The starting design was a 116-residue nanobody (VHH), modelled against a KTSC domain-containing protein with all three CDRs and part of its framework in contact. Every structure and change in binding described here came from computation, not measurement.

Target: MQRYANRSGHSGVVAYELGADSITVKFTGGDRYLYDTDTTGADHIARMRELAREGQGLSTYISQHVRDRYARKLD

Starting nanobody: QLQLVESGGGLVQAGGSLRLSCTASGSTKVMGWFRQGPGKEREFVAVINLERGKIYYVDSVKGRFTISRDNAKNTLYLQMNSLKSEDTAVYYCAALTSSEPYGMYWGKGTRVTVSS

The two are predicted to dock like this:
Amino acid sequence: MQRYANRSGHSGVVAYELGADSITVKFTGGDRYLYDTDTTGADHIARMRELAREGQGLSTYISQHVRDRYARKLD
Amino acid sequence: QLQLVESGGGLVQAGGSLRLSCTASGSTKVMGWFRQGPGKEREFVAVINLERGKIYYVDSVKGRFTISRDNAKNTLYLQMNSLKSEDTAVYYCAALTSSEPYGMYWGKGTRVTVSS
């Protein structure tokens, strides 16, 4: 997984992994969530991948626009 | 709305010890400590994932800091031993709830100053 830059310093996101049409997000405490176009929606995935690469705004975007619409919680 | 209240900060000489406390107003899945030193970005210090029973520390505090929790009091502790001047920071309690993996709650912080 790639380290999330966390430019704000306040995000709970630690790391991410970019798939072809997906993103996996690792949060503080180690939990990982897979988001994909089928479950989350293509527009959200595109935006989340952009925010992940920028290192800012990803957790806020999830909280405001995505919520619980992940494909799977990974252990 | 989860509230987090820190206490226990203060002035301590290098080599000394200090214990921070954080009480949560409700149920949490993950609780931890972050810190922000003068002119620095906020950094991870230690975390407990209560659901998975896992504890993580940043390398710079391993062997010196111990995170623990009193479930009955819903209170998180950070025992800080062998303190160094570089540990000077505002220490923030942080938490995630069991229902939301994405919204981190923050306390207002407690200041720790380590003098030489």

Numbering runs sequentially along each chain, not by an antibody scheme, and residues are the nanobody's unless marked as the target's.

V30, V47 and N49 gathered around the target's T28–G29 loop. Next to them, K29 and R52 formed salt bridges with target D31, and E51 paired with target K73. In CDR3, Y102 lay against target F27, I62, S63 and R67, while E100 paired with that same arginine. M104 covered target G12 and T28, and R42 and W106 held target H10.

## Step 1: L96R

L96R, near the base of CDR3, increased predicted affinity. The leucine had only grazed target T28. Arginine packed against target F27 and T28, hydrogen-bonded to the latter's backbone and formed a salt bridge with target D31. Its reach and charge apparently outweighed the loss of two other salt bridges, from R52 to target D31 and from E100 to target R67. E51 also ceased to sit near the like-charged target D31. L96R joined the parent sequence.

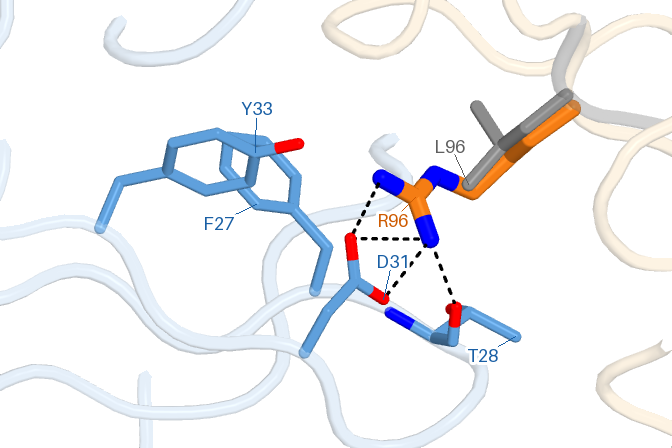
L96R beside target F27, T28, D31 and Y33, with the old side chain in gray, the new one in orange and target residues in blue. Here and below, any dashes link polar atoms that lie close in one sampled model; the text counts only contacts that most of the models share.

## Step 2: N49L

N49L in CDR2 came out far behind in the prediction. Asparagine had rested on target G29 and hydrogen-bonded to its backbone. Leucine is similar in size but its side chain cannot make that bond, a plausible reason why the variant could not be placed reliably. N49 stayed.

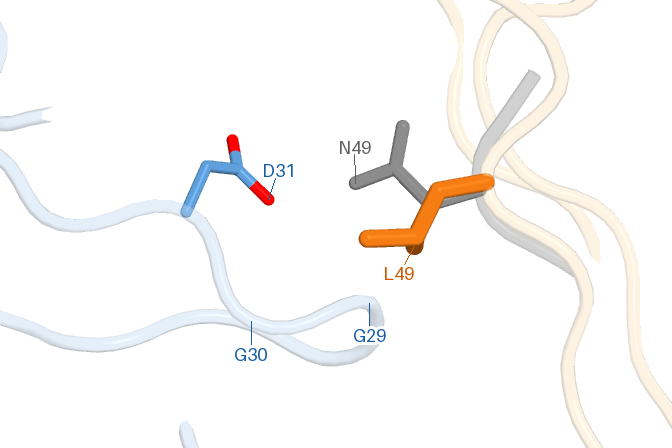
N49L laid onto the parent's pose, with target G29, G30 and D31.

## Step 3: Y56N

Y56N left predicted affinity about the same. The tyrosine, just past CDR2, had only brushed target G29, and asparagine made no lasting contact. The ring seemed to contribute little at this edge of the interface, and the parent sequence was unchanged.

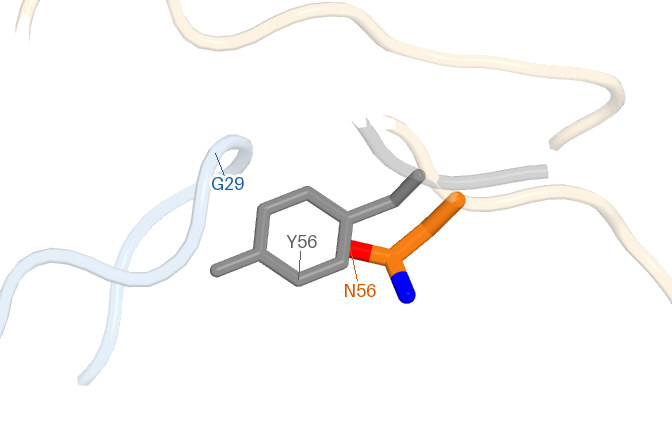
Y56N near target G29.

## Step 4: L50F+G53N+M104Y

The predicted effect of L50F+G53N+M104Y was strongly negative. Neither L50 nor G53 in CDR2 had held a steady contact, whereas M104 had lain against target G12 and T28. A rigid ring may fit there less well than flexible methionine, or the other mutations may have distorted CDR2. With three changes and no dependable model of the complex, the cause stayed open, and none was kept.

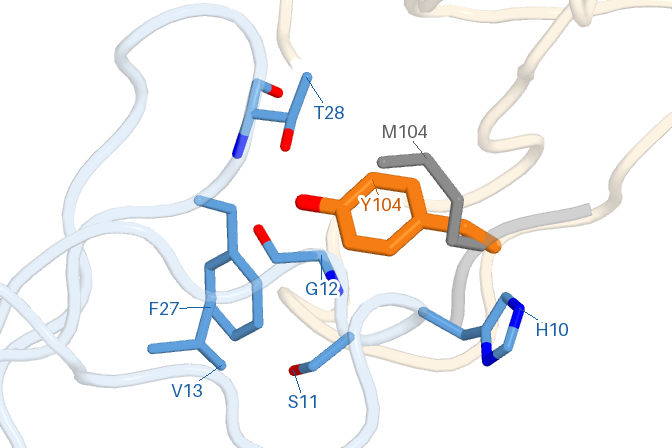
M104Y superimposed on the parent's pose, with target H10, S11, G12, V13, F27 and T28.

## Step 5: V30Y+Y102H+M104N

With V30Y+Y102H+M104N, the nanobody was much less likely to bind, by the model. All three positions had supplied packing: V30 against target T28 and G29, Y102 against target I62, S63 and R67, and M104 against target G12 and T28. Enlarging one and making the others more polar left no clear binding mode, though no single mutation could be blamed. The set was dropped.

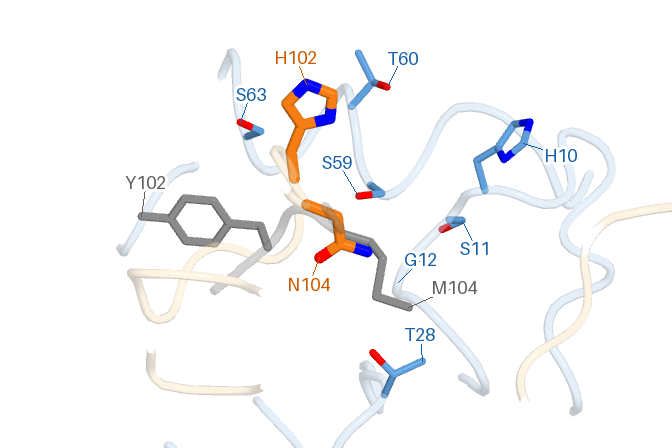
Y102H and M104N with target H10, S11, G12, T28, S59, T60 and S63.

## Step 6: E100S

Predicted affinity decreased sharply with E100S. This CDR3 glutamate had no stable target contact in the parent, yet the serine variant could not be positioned with any certainty. The contacts did not explain the result, and the parent sequence stood.

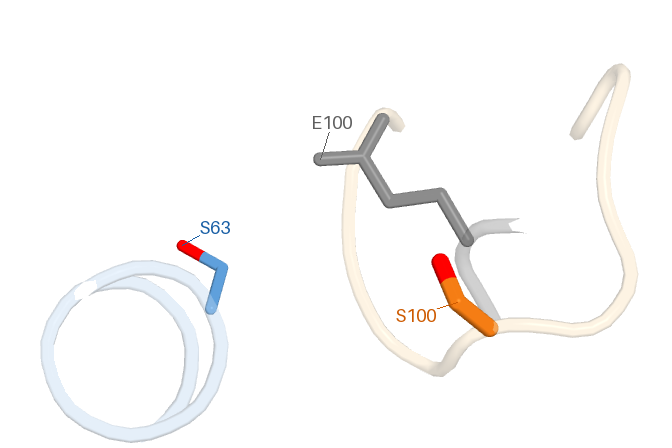
E100S near target S63.

## Step 7: R96Y

R96Y fell far behind the parent sequence in the prediction. Arginine had combined packing with a hydrogen bond to the target T28 backbone and a salt bridge to target D31. Tyrosine gave no trustworthy complex, probably because a broad, neutral ring cannot stand in for a slender chain with a charged tip. R96 was retained.

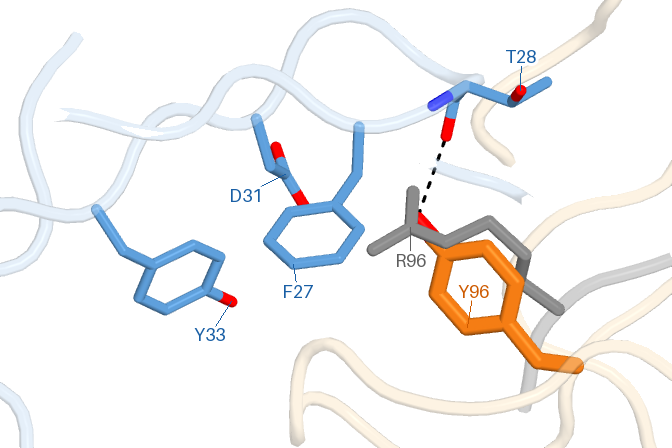
R96Y with target F27, T28, D31 and Y33.

## Step 8: K29S

K29S in CDR1 had a negative predicted effect. Lysine had made a salt bridge with target D31 and a hydrogen bond to target Y33, although it sat near the positive target K73. Serine made no consistent contact, and neighboring V30 lost its packing against target T28. A new hydrogen bond from N49 to target D31 apparently did not compensate, and the mutation was discarded.

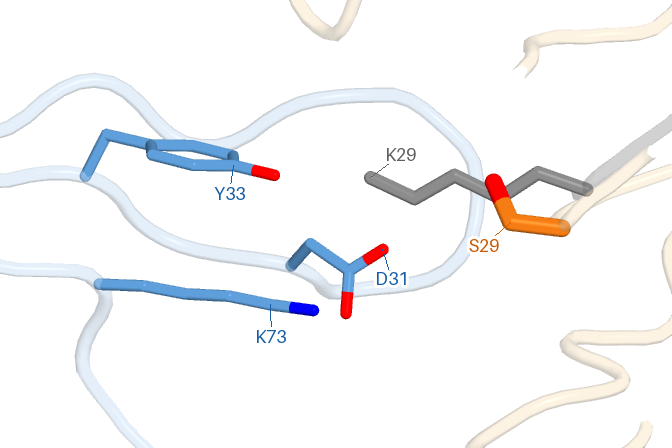
K29S with target D31, Y33 and K73.

## Step 9: V30L

V30L made binding much less likely, by the model. Valine had nestled against target T28 and G29, while the leucine variant found no convincing fit. Glycine has no side chain and lets a partner approach the backbone closely, so there may have been no room for an extra carbon. V30 stayed.

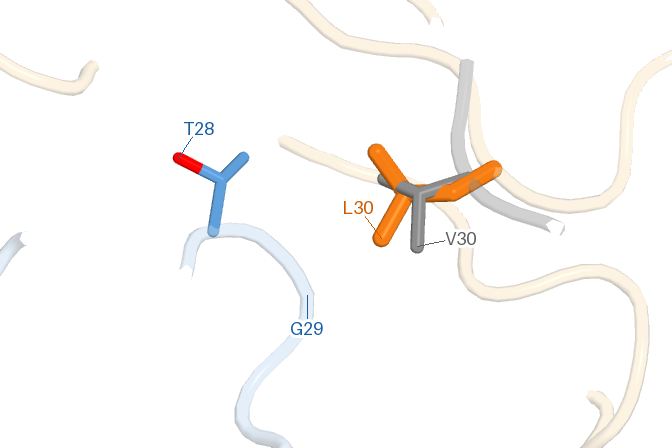
V30L against target T28 and G29.

## Step 10: V30I

V30I brought a large decrease in predicted affinity. Isoleucine keeps valine's beta branch, yet it too left the placement against target T28 and G29 uncertain. Read alongside V30L, this suggested that size was the limitation more than branching. The parent sequence kept valine.

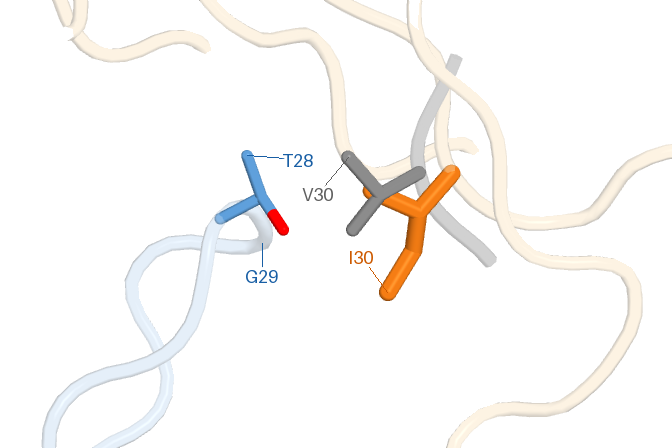
V30I against target T28 and G29.

## Step 11: R52K+E100F+M104Y

R52K+E100F+M104Y finished far behind in the prediction. R52 had only skimmed target G29, G30, D31 and D75, E100 had no regular partner, and M104 had covered target G12 and T28. The variant yielded no reliable complex and was set aside. Both M104Y and the loss of E100 had featured in earlier drops, but their shares here could not be separated from that of R52K.

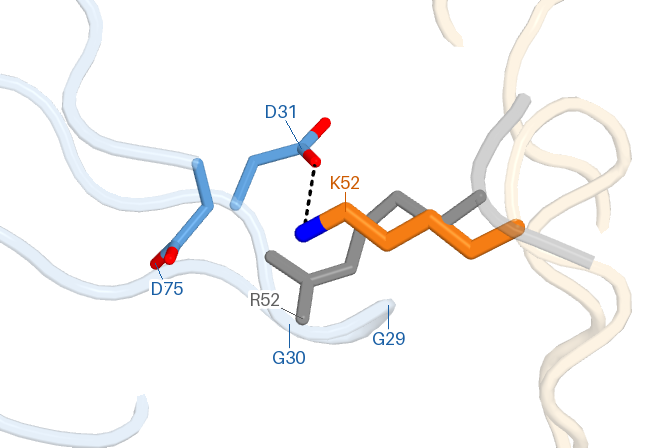
R52K with target G29, G30, D31 and D75.

## Step 12: K29Y

The predicted effect of K29Y was roughly neutral. Tyrosine replaced the lysine's salt bridge to target D31 with a hydrogen bond and gave up the bond to target Y33. It also removed a positive charge from beside target K73, which may have offset those losses. The salt bridge therefore looked dispensable, though the mutation was not carried forward.

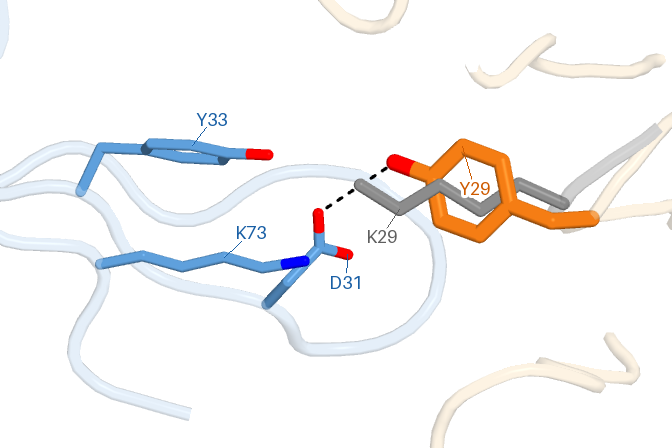
K29Y with target D31, Y33 and K73.

## Step 13: K29F

K29F came out ahead in the prediction. Phenylalanine made none of the lysine's polar bonds and only glanced off target D31, but the like-charge pairing with target K73 was gone, and E100 regained its salt bridge to target R67. Removing the charge could not be the whole explanation, since serine and tyrosine had done that too. A large nonpolar ring may have helped shape CDR1, although the contacts did not show this. K29F entered the parent sequence.

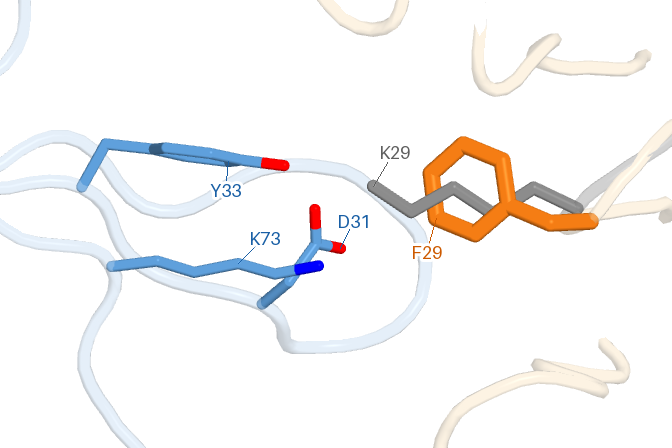
K29F with target D31, Y33 and K73.

## Step 14: N49Q

N49Q decreased predicted affinity. Glutamine kept the amide but lost the backbone hydrogen bond to target G29, leaving only a faint contact. The salt bridges from E51 to target K73 and from E100 to target R67 also disappeared. Together with N49L, this implied that the site needed a polar group at asparagine's reach, and N49 remained.

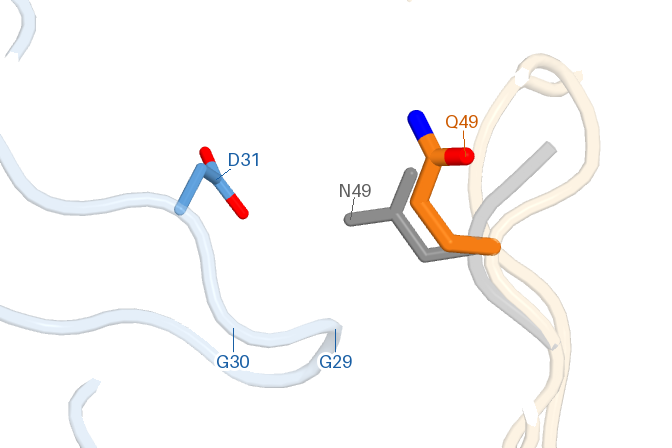
N49Q with target G29, G30 and D31.

## Step 15: R52Y

By the model, R52Y in CDR2 was less likely to bind. In this parent, arginine lay against target G30 and D31 and hydrogen-bonded to the backbone of target D75. Tyrosine kept that bond, shifted its packing to target D75 and added a hydrogen bond to target K73, while V47 gained contact with target T28. These gains seemed to be worth less than a positive side chain between two target aspartates. R52 was kept.

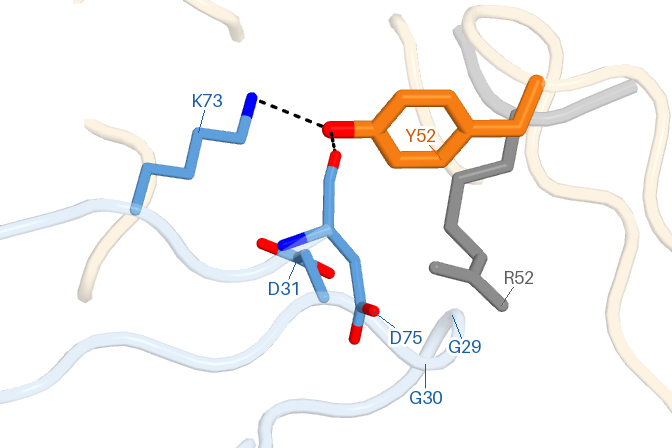
R52Y with target G29, G30, D31, K73 and D75.

## Step 16: F29P

F29P had a strongly negative predicted effect. Phenylalanine's light touch on target D31 was too small a loss to explain why no credible complex emerged. Proline restricts the backbone and may have bent CDR1 right beside the closely fitted V30. F29 stayed.

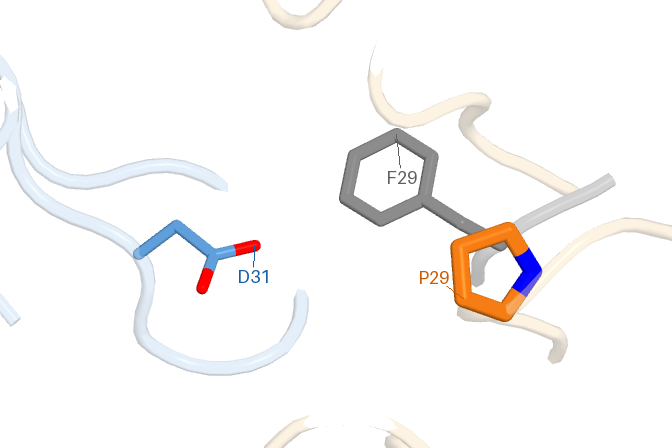
F29P near target D31.

## Step 17: E100S+Y102F+G103L

Predicted affinity increased with E100S+Y102F+G103L in CDR3. Y102 had rested on target I62, S63 and R67, whereas F102 settled among target F27, Y33, I62 and Y70, a largely aromatic patch that should suit a ring without a hydroxyl. L103 reached S63 on the target's helix, where glycine had made no steady contact. In exchange, S100 gave up the salt bridge to target R67, and R96 lost its packing against target T28.

E100S alone had been very costly in an earlier parent, so its effect apparently depended on the surrounding sequence. The new packing was a plausible source of the gain, but no single mutation could be credited. All three were carried forward.

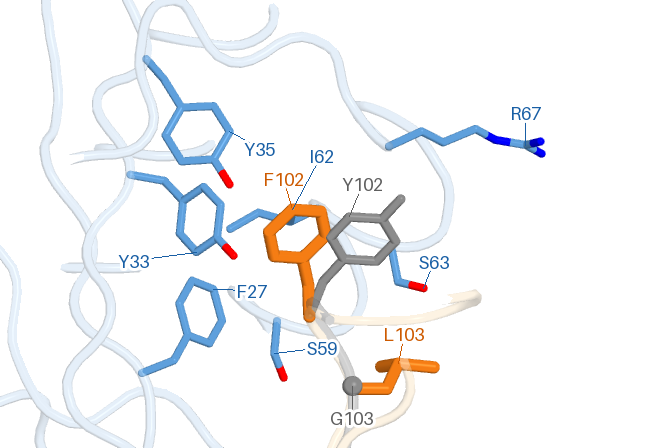
Y102F and G103L with target F27, Y33, Y35, S59, I62, S63 and R67.

## Step 18: F102Y+L103D+M104Y

F102Y+L103D+M104Y landed far behind in the prediction. It returned a hydroxyl to the ring among target F27, Y33, I62 and Y70, put a charge where leucine had met target S63, and replaced the methionine over target G12 and T28. Any of these could have spoiled the packing, and the modelled complex was too uncertain to tell which. None was adopted.

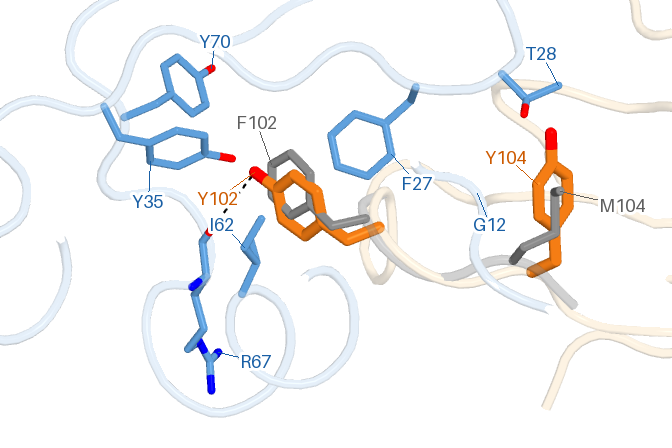
F102Y and M104Y with target G12, F27, T28, Y35, I62, R67 and Y70.

## The final design and what the predictions favored

The best design was the one from step 17, carrying K29F+L96R+E100S+Y102F+G103L. It came out far ahead of the start in the prediction, with a confidently modelled interface.

Final nanobody: QLQLVESGGGLVQAGGSLRLSCTASGSTFVMGWFRQGPGKEREFVAVINLERGKIYYVDSVKGRFTISRDNAKNTLYLQMNSLKSEDTAVYYCAARTSSSPFLMYWGKGTRVTVSS

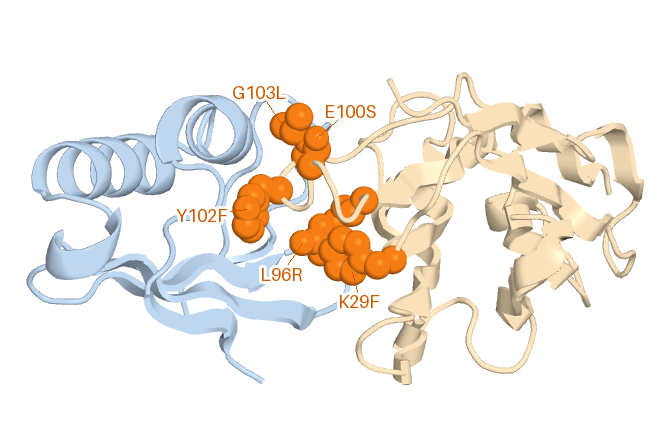
The whole final complex, with the target in pale blue, the nanobody in pale orange and side chains that differ from the start as orange spheres.

The predictions favored a close fit around the target's F27–D31 stretch. That meant a side chain as compact as valine at position 30, asparagine at 49 to bond with the target G29 backbone, and arginine at 96 to reach both the target T28 backbone and target D31. Arginine was also preferred to tyrosine at 52, and phenylalanine did best at 29 despite little direct contact.

In CDR3, they favored nonpolar packing, with F102 in the target's aromatic patch, L103 against its helix and M104 over target G12 and T28, although these positions were only ever changed in combinations. R42 and W106 on target H10, E51 on target K73, and F34 and V47 on the target's T28–G29 loop completed the interface but were never varied.

The changes to avoid, by the model, were extra bulk at 30, a longer or nonpolar side chain at 49, tyrosine at 96, and serine or proline at 29. Replacing M104 also called for caution, as did E100S without its accompanying mutations.